# A nanobody against a loop tyrosine and its hydrophobic neighbours

A loop tyrosine marks this site on an endonuclease/exonuclease/phosphatase family protein from Paraclostridium bifermentans. Near it lie a helical isoleucine, leucine and phenylalanine, with charged residues around the edge. All structures here are computed, and every verdict on binding is a prediction rather than a measurement.

Target sequence, possibly one domain of the protein: MQIEEIYSYVNNLRGKIIICGDFNQTNIKIKDYYDLSILFSCENIETFQPSKSRIDYIFMSKNLRPSRYKVEFINLSDHYPVIGEFII

Starting nanobody: QVQLVESGGGLVQAGGSLRLSCAASGSTHDYEITGWYRQAPGKQRELVAAIFDNGGILYADSVKGRFTLSRDNAKNTVYLQMNSLKPEDTAVYYCNVQGENLYWGQGTQVTVSS

In silico complex, binder last:
Amino acid sequence: MQIEEIYSYVNNLRGKIIICGDFNQTNIKIKDYYDLSILFSCENIETFQPSKSRIDYIFMSKNLRPSRYKVEFINLSDHYPVIGEFII
Amino acid sequence: QVQLVESGGGLVQAGGSLRLSCAASGSTHDYEITGWYRQAPGKQRELVAAIFDNGGILYADSVKGRFTLSRDNAKNTVYLQMNSLKPEDTAVYYCNVQGENLYWGQGTQVTVSS
């Protein structure tokens, strides 16, 4: 699924929206969504150990209020978990 | 096509106050987030405060109650009022704007002496 297809789908949704997962690429952007890693100045912290790259993302719609973002350095996978916290 | 100029940094004694300004020029009204960040020597850059285009404001826990973020849309300027400054607040302070693109200023030094 291409990024343009994701945006087309979510652009028709209403409410508070989080888009997250393994995008398998660096520097992914989704129009009208905020990248939590960039907001918290964590964009240079790797989420994928083999290539030391950030390919796991949390994007949020403009009507969400984030409170925390972190990458957990746990050696249970070749991906590190990414965690976002929001105020409801 | 956006330039950001930070100003207002300097040397101040602990307990003192400074007001930082981040003035934006160019194609400025499409930005969704304006933020202040800081980086002390040997540390990673960290979020200090951010203001969203809907008026929402986010503060780091370490500065809540001491720092106040405000915006003057007529001047395309965001201010960070820093009160009750501590030596731990010593850092280079950067502003950025976040939207379709991410633009950073060059930074302003804040030094808090004991």
């Amino acid at each position: 699924m291409q990024i343009e297809e994701i945006y087309s789908y979510v652009n028709n949704l209403r409410g508070k929206i989080i888009i997250c997962g393994d995008f398998n690429q660096t520097n992914i952007k989704i129009k009208d969504y905020y990248d939590l890693s960039i907001l918290f100045s964590c964009e240079n912290i790797e989420t994928f150990q083999p290539s030391k790259s950030r390919i796991d993302y949390i994007f949020m719609s403009k009507n969400l209020r984030p409170s925390r973002y972190k990458v957990e350095f746990i050696n249970l996978s070749d991906h590190y978990p990414v965690i976002g916290e929001f105020i409801i | 096509q956006v330039q950001l100029v930070e100003s207002g940094g300097g040397l101040v004694q602990a307990g003192g106050s400074l007001r930082l300004s981040c003035a934006a020029s160019g194609s400025t009204h499409d930005y969704e987030i304006t933020g202040w960040y800081r980086q002390a020597p040997g540390k990673q850059r960290e979020l200090v405060a951010a203001i969203f285009d809907n008026g929402g404001i986010l503060y780091a826990d370490s500065v809540k109650g001491r720092f106040t973020l405000s915006r003057d849309n007529a001047k395309n300027t965001v201010y960070l009022q820093m009160n009750s400054l501590k030596p731990e607040d010593t850092a280079v302070y950067y502003c950025n704007v976040q939207g379709e693109n991410l633009y950073w200023g060059q930074g302003t030094q804040v030094t808090v002496s004991s």

Numbering runs sequentially along each chain, without an antibody scheme. Edits are always in the binder, and each variant is compared with the parent, the best design so far.

At the start, binder Glu32, Ile33 and Phe52 gather around target Tyr34, and Glu32 forms a salt bridge with target Lys62. Binder Leu47 and Leu58 lie against target Phe40, while framework residues Tyr37 and Arg45 hydrogen-bond to the target's Leu39 backbone and Ser41, respectively.

## The helix from Ile38 to Phe40

Leu58Phe in CDR2 with Leu102Val in CDR3 is predicted to bind far worse. The parent's leucines rest on target Phe40 and Ile38, respectively, but the variant cannot be placed reliably. A bulkier ring may crowd one end of the helix, or a shorter valine may fall short of the other.

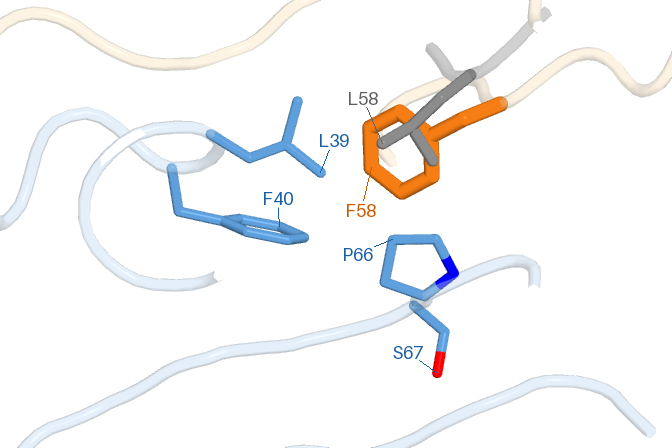
Leu58Phe near target Leu39 and Phe40, with the old side chain gray, the new one orange and target residues blue. Throughout, dashed lines are the polar contacts of just the one model drawn; the text goes by what most predictions agree on, which may be fewer bonds.

Ile33Tyr in CDR1 with Gln98Arg in CDR3 leaves predicted affinity about the same. Tyr33 keeps the isoleucine's packing against target Tyr34 and Leu39. Gln98 only grazes target Ile38 and Leu39, and Arg98 finds no lasting partner, so little seems at stake there. Binder Leu102 also lets go of Ile38.

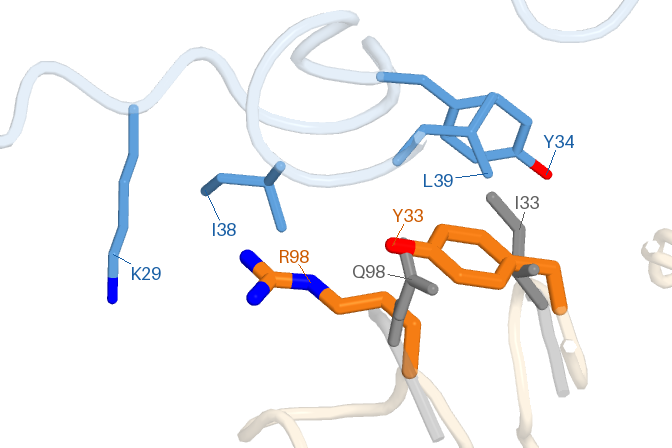
Ile33Tyr and Gln98Arg with target Tyr34, Ile38 and Leu39.

Glu32Val with Leu58Tyr gives a predicted loss, and no dependable binding geometry emerges. Valine removes a charge close to the like-charged target Asp32, but it also gives up the salt bridge to target Lys62. Tyrosine may be too large for the leucine's place on target Phe40. Either edit could be responsible.

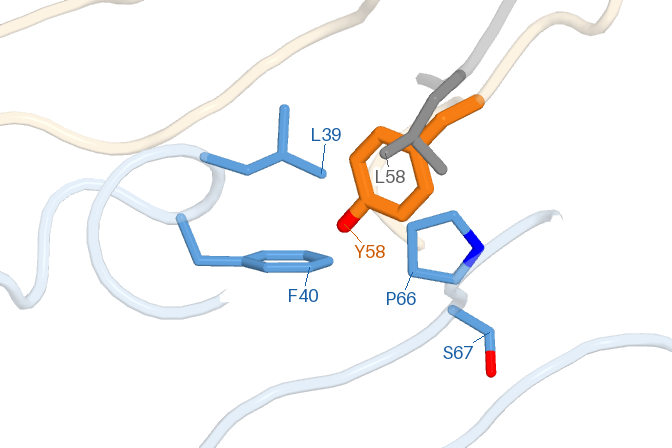
Leu58Tyr beside target Leu39, Phe40, Pro66 and Ser67.

## CDR2 and the surface around Met60

With Glu32Thr and Phe52Pro, predicted affinity falls sharply and the docking becomes uncertain. The parent's Phe52 spans target Tyr34, Leu39 and Met60, a hydrophobic surface that proline is probably too small to cover. Threonine, like valine, cannot form the salt bridge to target Lys62.

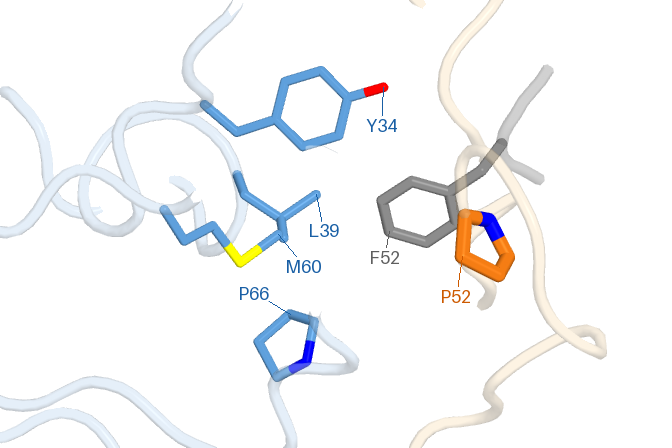
Phe52Pro laid onto the parent's pose, with target Tyr34, Leu39 and Met60.

Asp53Glu with Leu58Gln brings a large predicted loss, again without a trustworthy pose. Asp53 only brushes target Tyr34 and Lys62, and glutamate keeps its charge. The likelier cause is the polar amide that replaces leucine against target Phe40, although the edits are not separated.

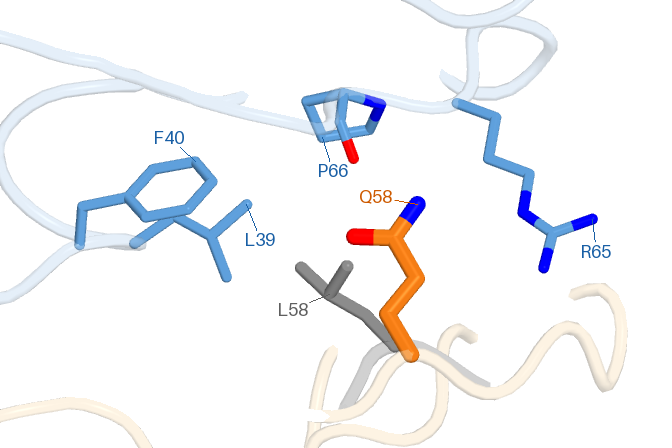
Leu58Gln laid onto the parent's pose, near target Leu39 and Phe40.

The variant carrying Phe52Tyr and Asn54Tyr is predicted to bind much worse. Phe52 gains a hydroxyl in largely nonpolar surroundings, and Asn54, in slight contact with target Lys62, becomes a large ring. A buried hydroxyl or crowding could explain this, but the model settles on no arrangement that would show which.

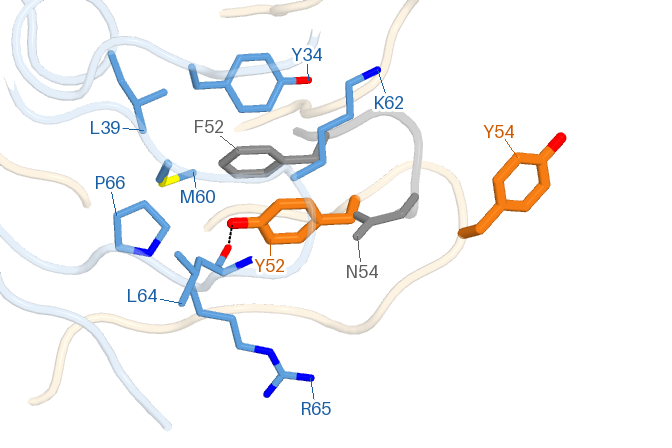
Phe52Tyr and Asn54Tyr with target Tyr34, Leu39, Met60 and Lys62.

For Ala50Pro with Phe52Val, predicted affinity is far lower and the binder's position is unresolved. Ala50 lies at the fringe of target Leu39, and a proline there may distort the strand entering CDR2. Valine stays hydrophobic but lacks the reach of phenylalanine across target Tyr34, Leu39 and Met60.

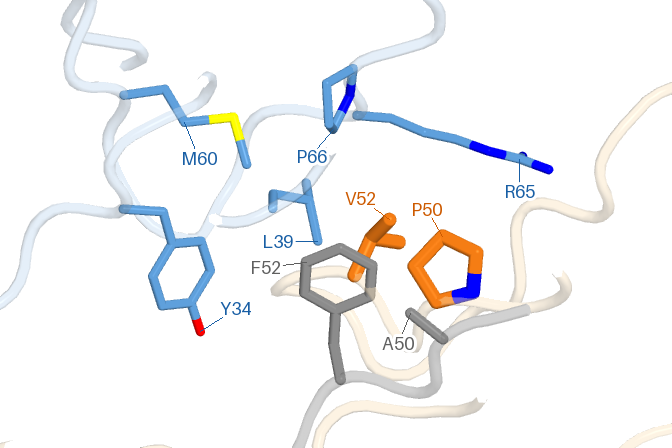
Phe52Val and Ala50Pro laid onto the parent's pose, with target Tyr34, Leu39 and Met60.

## CDR3 and the stretch from Tyr34 to Leu39

Gln98Tyr with Glu100Pro gives a large predicted gain. Where glutamine makes only glancing contact, Tyr98 packs against target Tyr34, Ile38 and Leu39 and hydrogen-bonds to the backbone of target Asp35. A ring with a polar tip plausibly suits this mix of hydrophobic side chains and exposed backbone.

Pro100 gives up the glutamate's faint contact with target Lys29 and has no regular partner, though it may stiffen the loop. Binder Arg45 adds a backbone hydrogen bond to target Ser41, while binder Phe52 leaves Tyr34. The contacts point to Tyr98, but credit belongs to the pair, and both edits enter the parent.

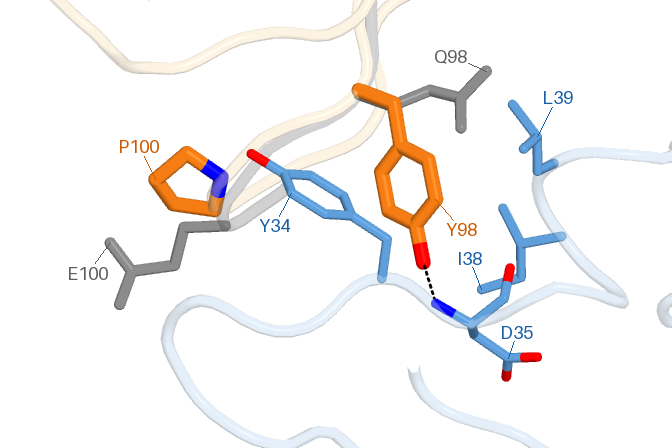
Gln98Tyr and Glu100Pro with target Tyr34, Asp35, Ile38 and Leu39.

Predicted affinity drops steeply with Leu58Asp and Tyr98Arg, and no convincing complex forms. Both edits put a charge where the parent has hydrophobic packing: Leu58 against target Phe40 and Ser67, and Tyr98 against target Tyr34, Ile38 and Leu39. Burying either charge is likely to be costly.

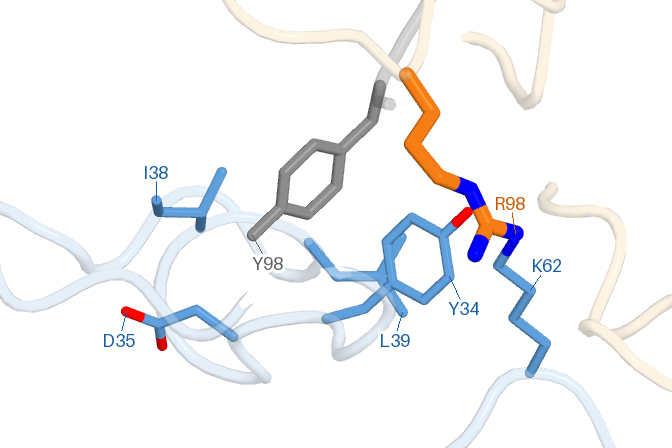
Tyr98Arg laid onto the parent's pose, with target Tyr34, Asp35, Ile38 and Leu39.

## The edge from Arg65 to Ser67

Tyr31Trp with Leu58Pro is predicted to bind far worse. Neither ring at binder position 31 engages the target consistently. Pro58 abandons target Phe40 and Ser67 and merely skims Pro66, while binder Arg45 loses its backbone hydrogen bond to target Ser41 and its salt bridge to Glu43. Position 58 is the likelier cause, since proline both removes packing and constrains the backbone.

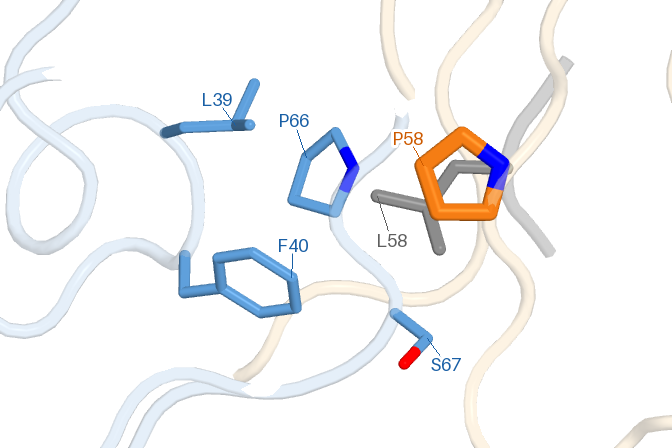
Leu58Pro with target Leu39, Phe40, Pro66 and Ser67.

Gly56Gln with Gly99Leu produces a large predicted loss. Gln56 packs against and hydrogen-bonds to target Arg65, which glycine hardly reaches. Leu99 loses the glycine's slight contact with target Tyr34. These contacts do not explain the result; CDR3 may need the flexibility or small size of Gly99.

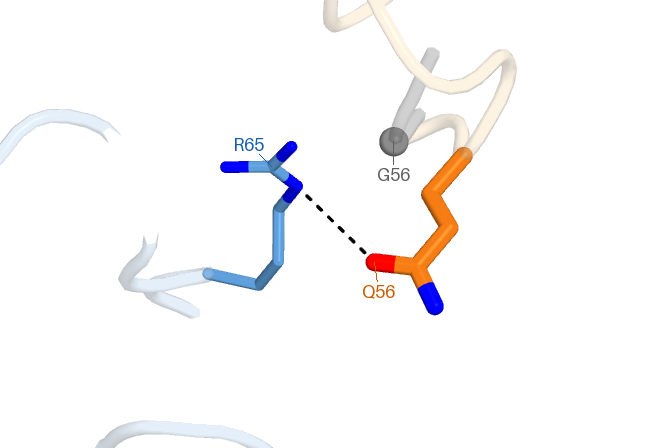
Gly56Gln beside target Arg65.

With Asn54Ala and Gly56Tyr, predicted affinity rises. Tyr56 lies against target Arg65, Pro66 and Ile87 and hydrogen-bonds to the Pro66 backbone. Arginine's long side chain and proline's ring both make good partners for an aromatic face, which may explain the fit.

Ala54 gives up only a marginal contact with Arg65. Binder Glu32 gains packing on target Lys62, and binder Phe52 moves off target Leu39. Both edits are carried forward, with their separate contributions unknown.

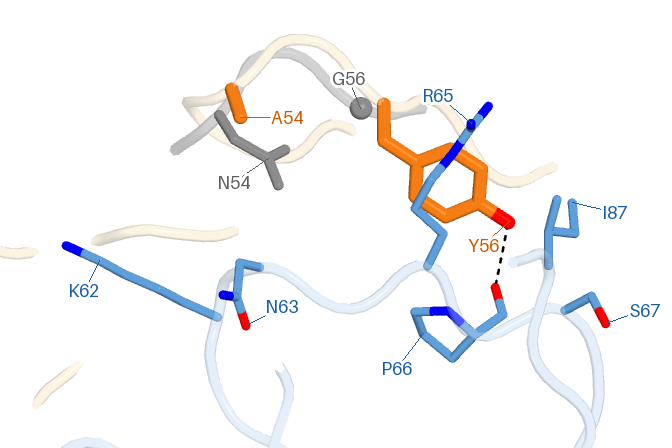
Gly56Tyr and Asn54Ala with target Lys62, Arg65, Pro66 and Ile87.

His29Leu with Tyr56Gly is predicted to bind worse. Binder position 29 stays clear of the target in both forms, while Gly56 keeps only a trace of contact with target Arg65. Binder Tyr98 picks up target Leu39, but Arg45 loses a hydrogen bond to target Ser41 and Phe52 leaves target Met60. The result fits a real role for Tyr56.

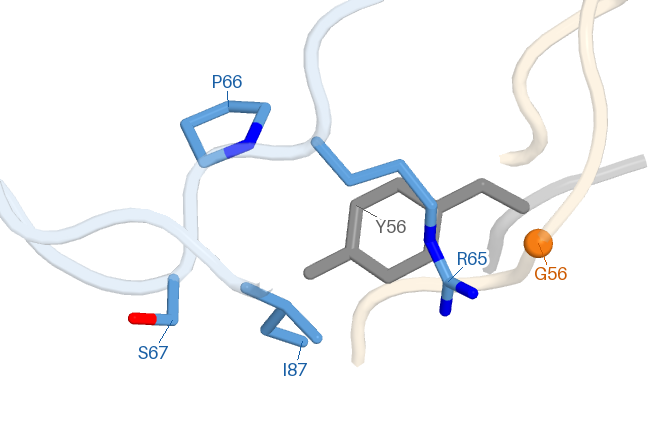
Tyr56Gly with target Arg65, Pro66, Ser67 and Ile87.

## The Tyr34 and Pro66 patches together

Ile33Thr with Tyr98Arg leads to much lower predicted affinity. Thr33 trades packing on target Tyr34 and Leu39 for a hydrogen bond to Tyr34. Arg98 still lies against Tyr34 but loses target Ile38 and the bond to the Asp35 backbone.

Nearby contacts shuffle, with binder Tyr37 leaving target Leu39 and Phe52 exchanging target Met60 for Tyr34. Arginine appears to be an adequate stand-in for the original glutamine, yet a poor one for tyrosine, although Thr33 may share the blame.

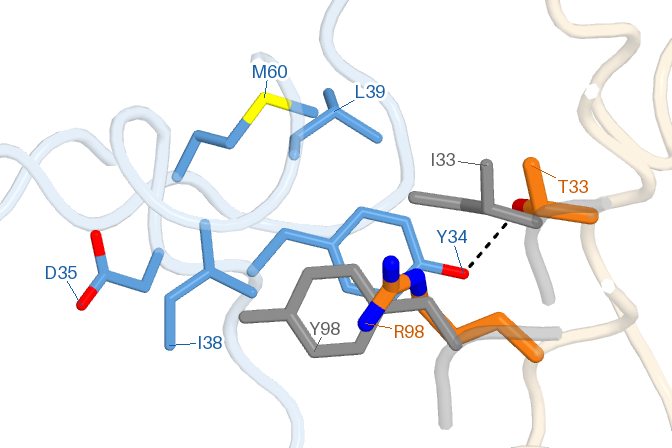
Tyr98Arg and Ile33Thr with target Tyr34, Asp35, Ile38 and Leu39.

Predicted affinity falls with Ile33Phe and Tyr56Ser. Phe33 preserves the packing on target Tyr34 and Leu39. Ser56 reaches target Arg65 but not Pro66 or Ile87, and the hydrogen bond to Pro66 disappears, as does binder Leu58's contact with target Ser67. A hydroxyl without the ring seems insufficient.

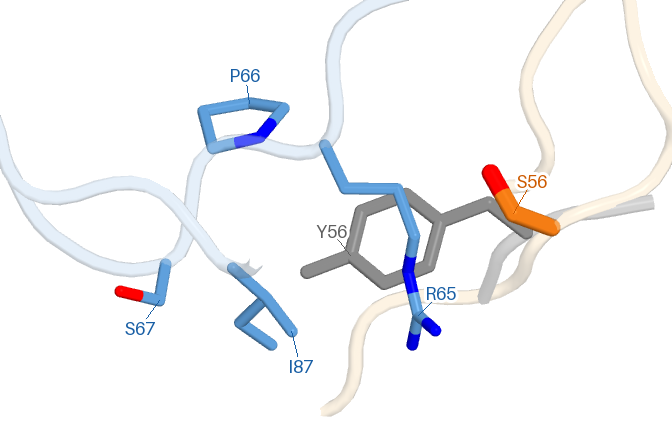
Tyr56Ser with target Arg65, Pro66, Ser67 and Ile87.

Glu32Phe with Tyr56Lys results in a large predicted loss. Phe32 forfeits the salt bridge to target Lys62 and scarcely meets target Tyr34. Lys56 retains only the packing on target Arg65, bringing like charges together. Binder Phe52 regains target Leu39, which appears to be little compensation.

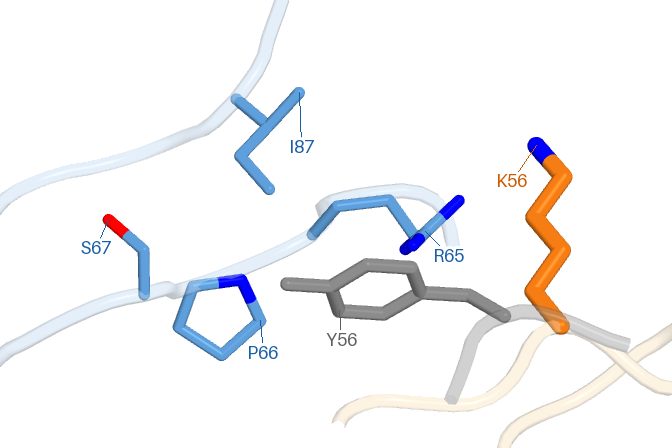
Tyr56Lys with target Arg65, Pro66, Ser67 and Ile87.

For Ile33Tyr with Tyr56Gly, predicted affinity is lower. Tyr33 again covers target Tyr34 and Leu39, while Gly56 loses hold of target Arg65, Pro66 and Ile87. A new backbone hydrogen bond from binder Ile57 to Arg65 does not make up the difference. Since Ile33Tyr appears earlier in a neutral variant, the missing ring at 56 is the more probable cause.

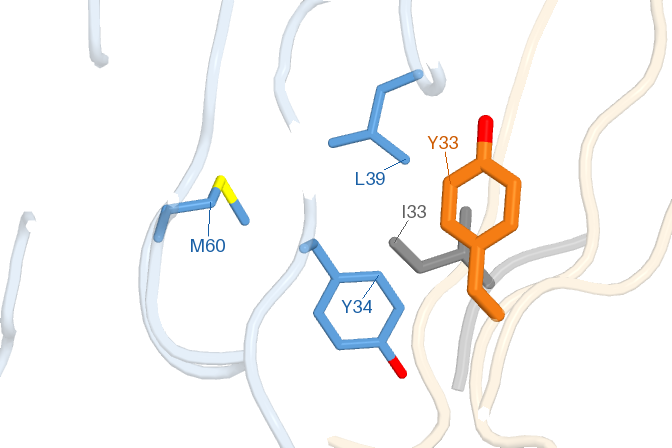
Ile33Tyr with target Tyr34, Leu39 and Met60.

Tyr56Pro with Gly99Thr is predicted to bind far worse. Pro56 holds on to target Arg65 alone, and Thr99, like glycine, only brushes target Tyr34. Binder Tyr31 and Pro100 gain contacts around Tyr34, while Glu32 loses its packing there and on target Lys62. Losing the ring and disturbing either loop could all contribute.

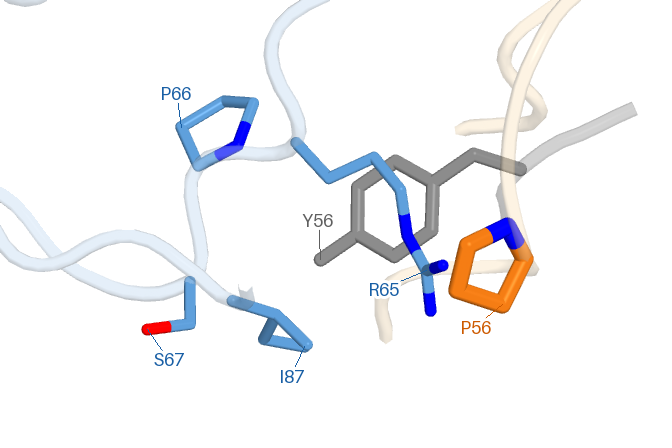
Tyr56Pro with target Arg65, Pro66, Ser67 and Ile87.

## The whole interface

The best design carries Asn54Ala, Gly56Tyr, Gln98Tyr and Glu100Pro. It is predicted to bind far better than the starting nanobody, with a confidently modelled interface.

Its sequence: QVQLVESGGGLVQAGGSLRLSCAASGSTHDYEITGWYRQAPGKQRELVAAIFDAGYILYADSVKGRFTLSRDNAKNTVYLQMNSLKPEDTAVYYCNVYGPNLYWGQGTQVTVSS

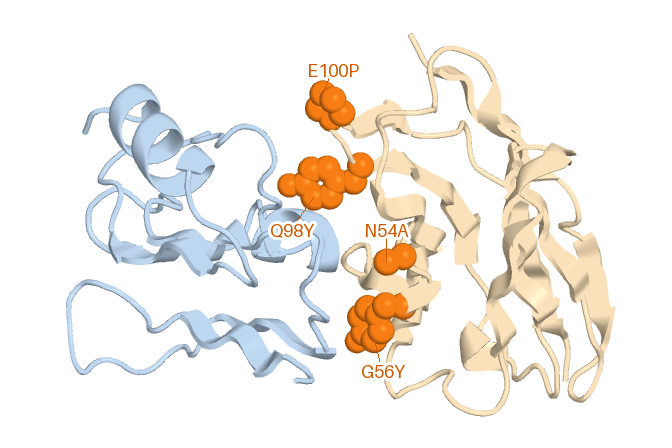
The final complex, with the target pale blue, the binder pale orange and the side chains that differ from the start as orange spheres.

The predictions favor a tyrosine at binder position 98, covering target Tyr34 and Ile38 and bonding to the Asp35 backbone. They favor another at 56, covering target Arg65, Pro66 and Ile87 and bonding to the Pro66 backbone. Ala54 and Pro100 accompany these rings without steady contacts of their own.

Around them, the favored binder keeps Phe52 against target Met60 and Pro66, Leu47 and Leu58 on target Phe40, and Leu102 on target Ile38. Position 33 seems to need a hydrophobic surface for target Tyr34 and Leu39, from isoleucine or perhaps an aromatic ring. Glu32 supplies the charge for target Lys62, while framework Tyr37 and Arg45 anchor target Leu39, Ser41 and Glu43.

Because every variant pairs its edits, the cautions are inferences. The predictions discourage replacing Glu32, Phe52, Leu58 or Gly99, shrinking or charging Tyr56, and putting charged or small polar side chains into the hydrophobic patches. A new hydrogen bond alone is no assurance of a predicted gain; this target appears to reward side chains that make one while also packing broadly.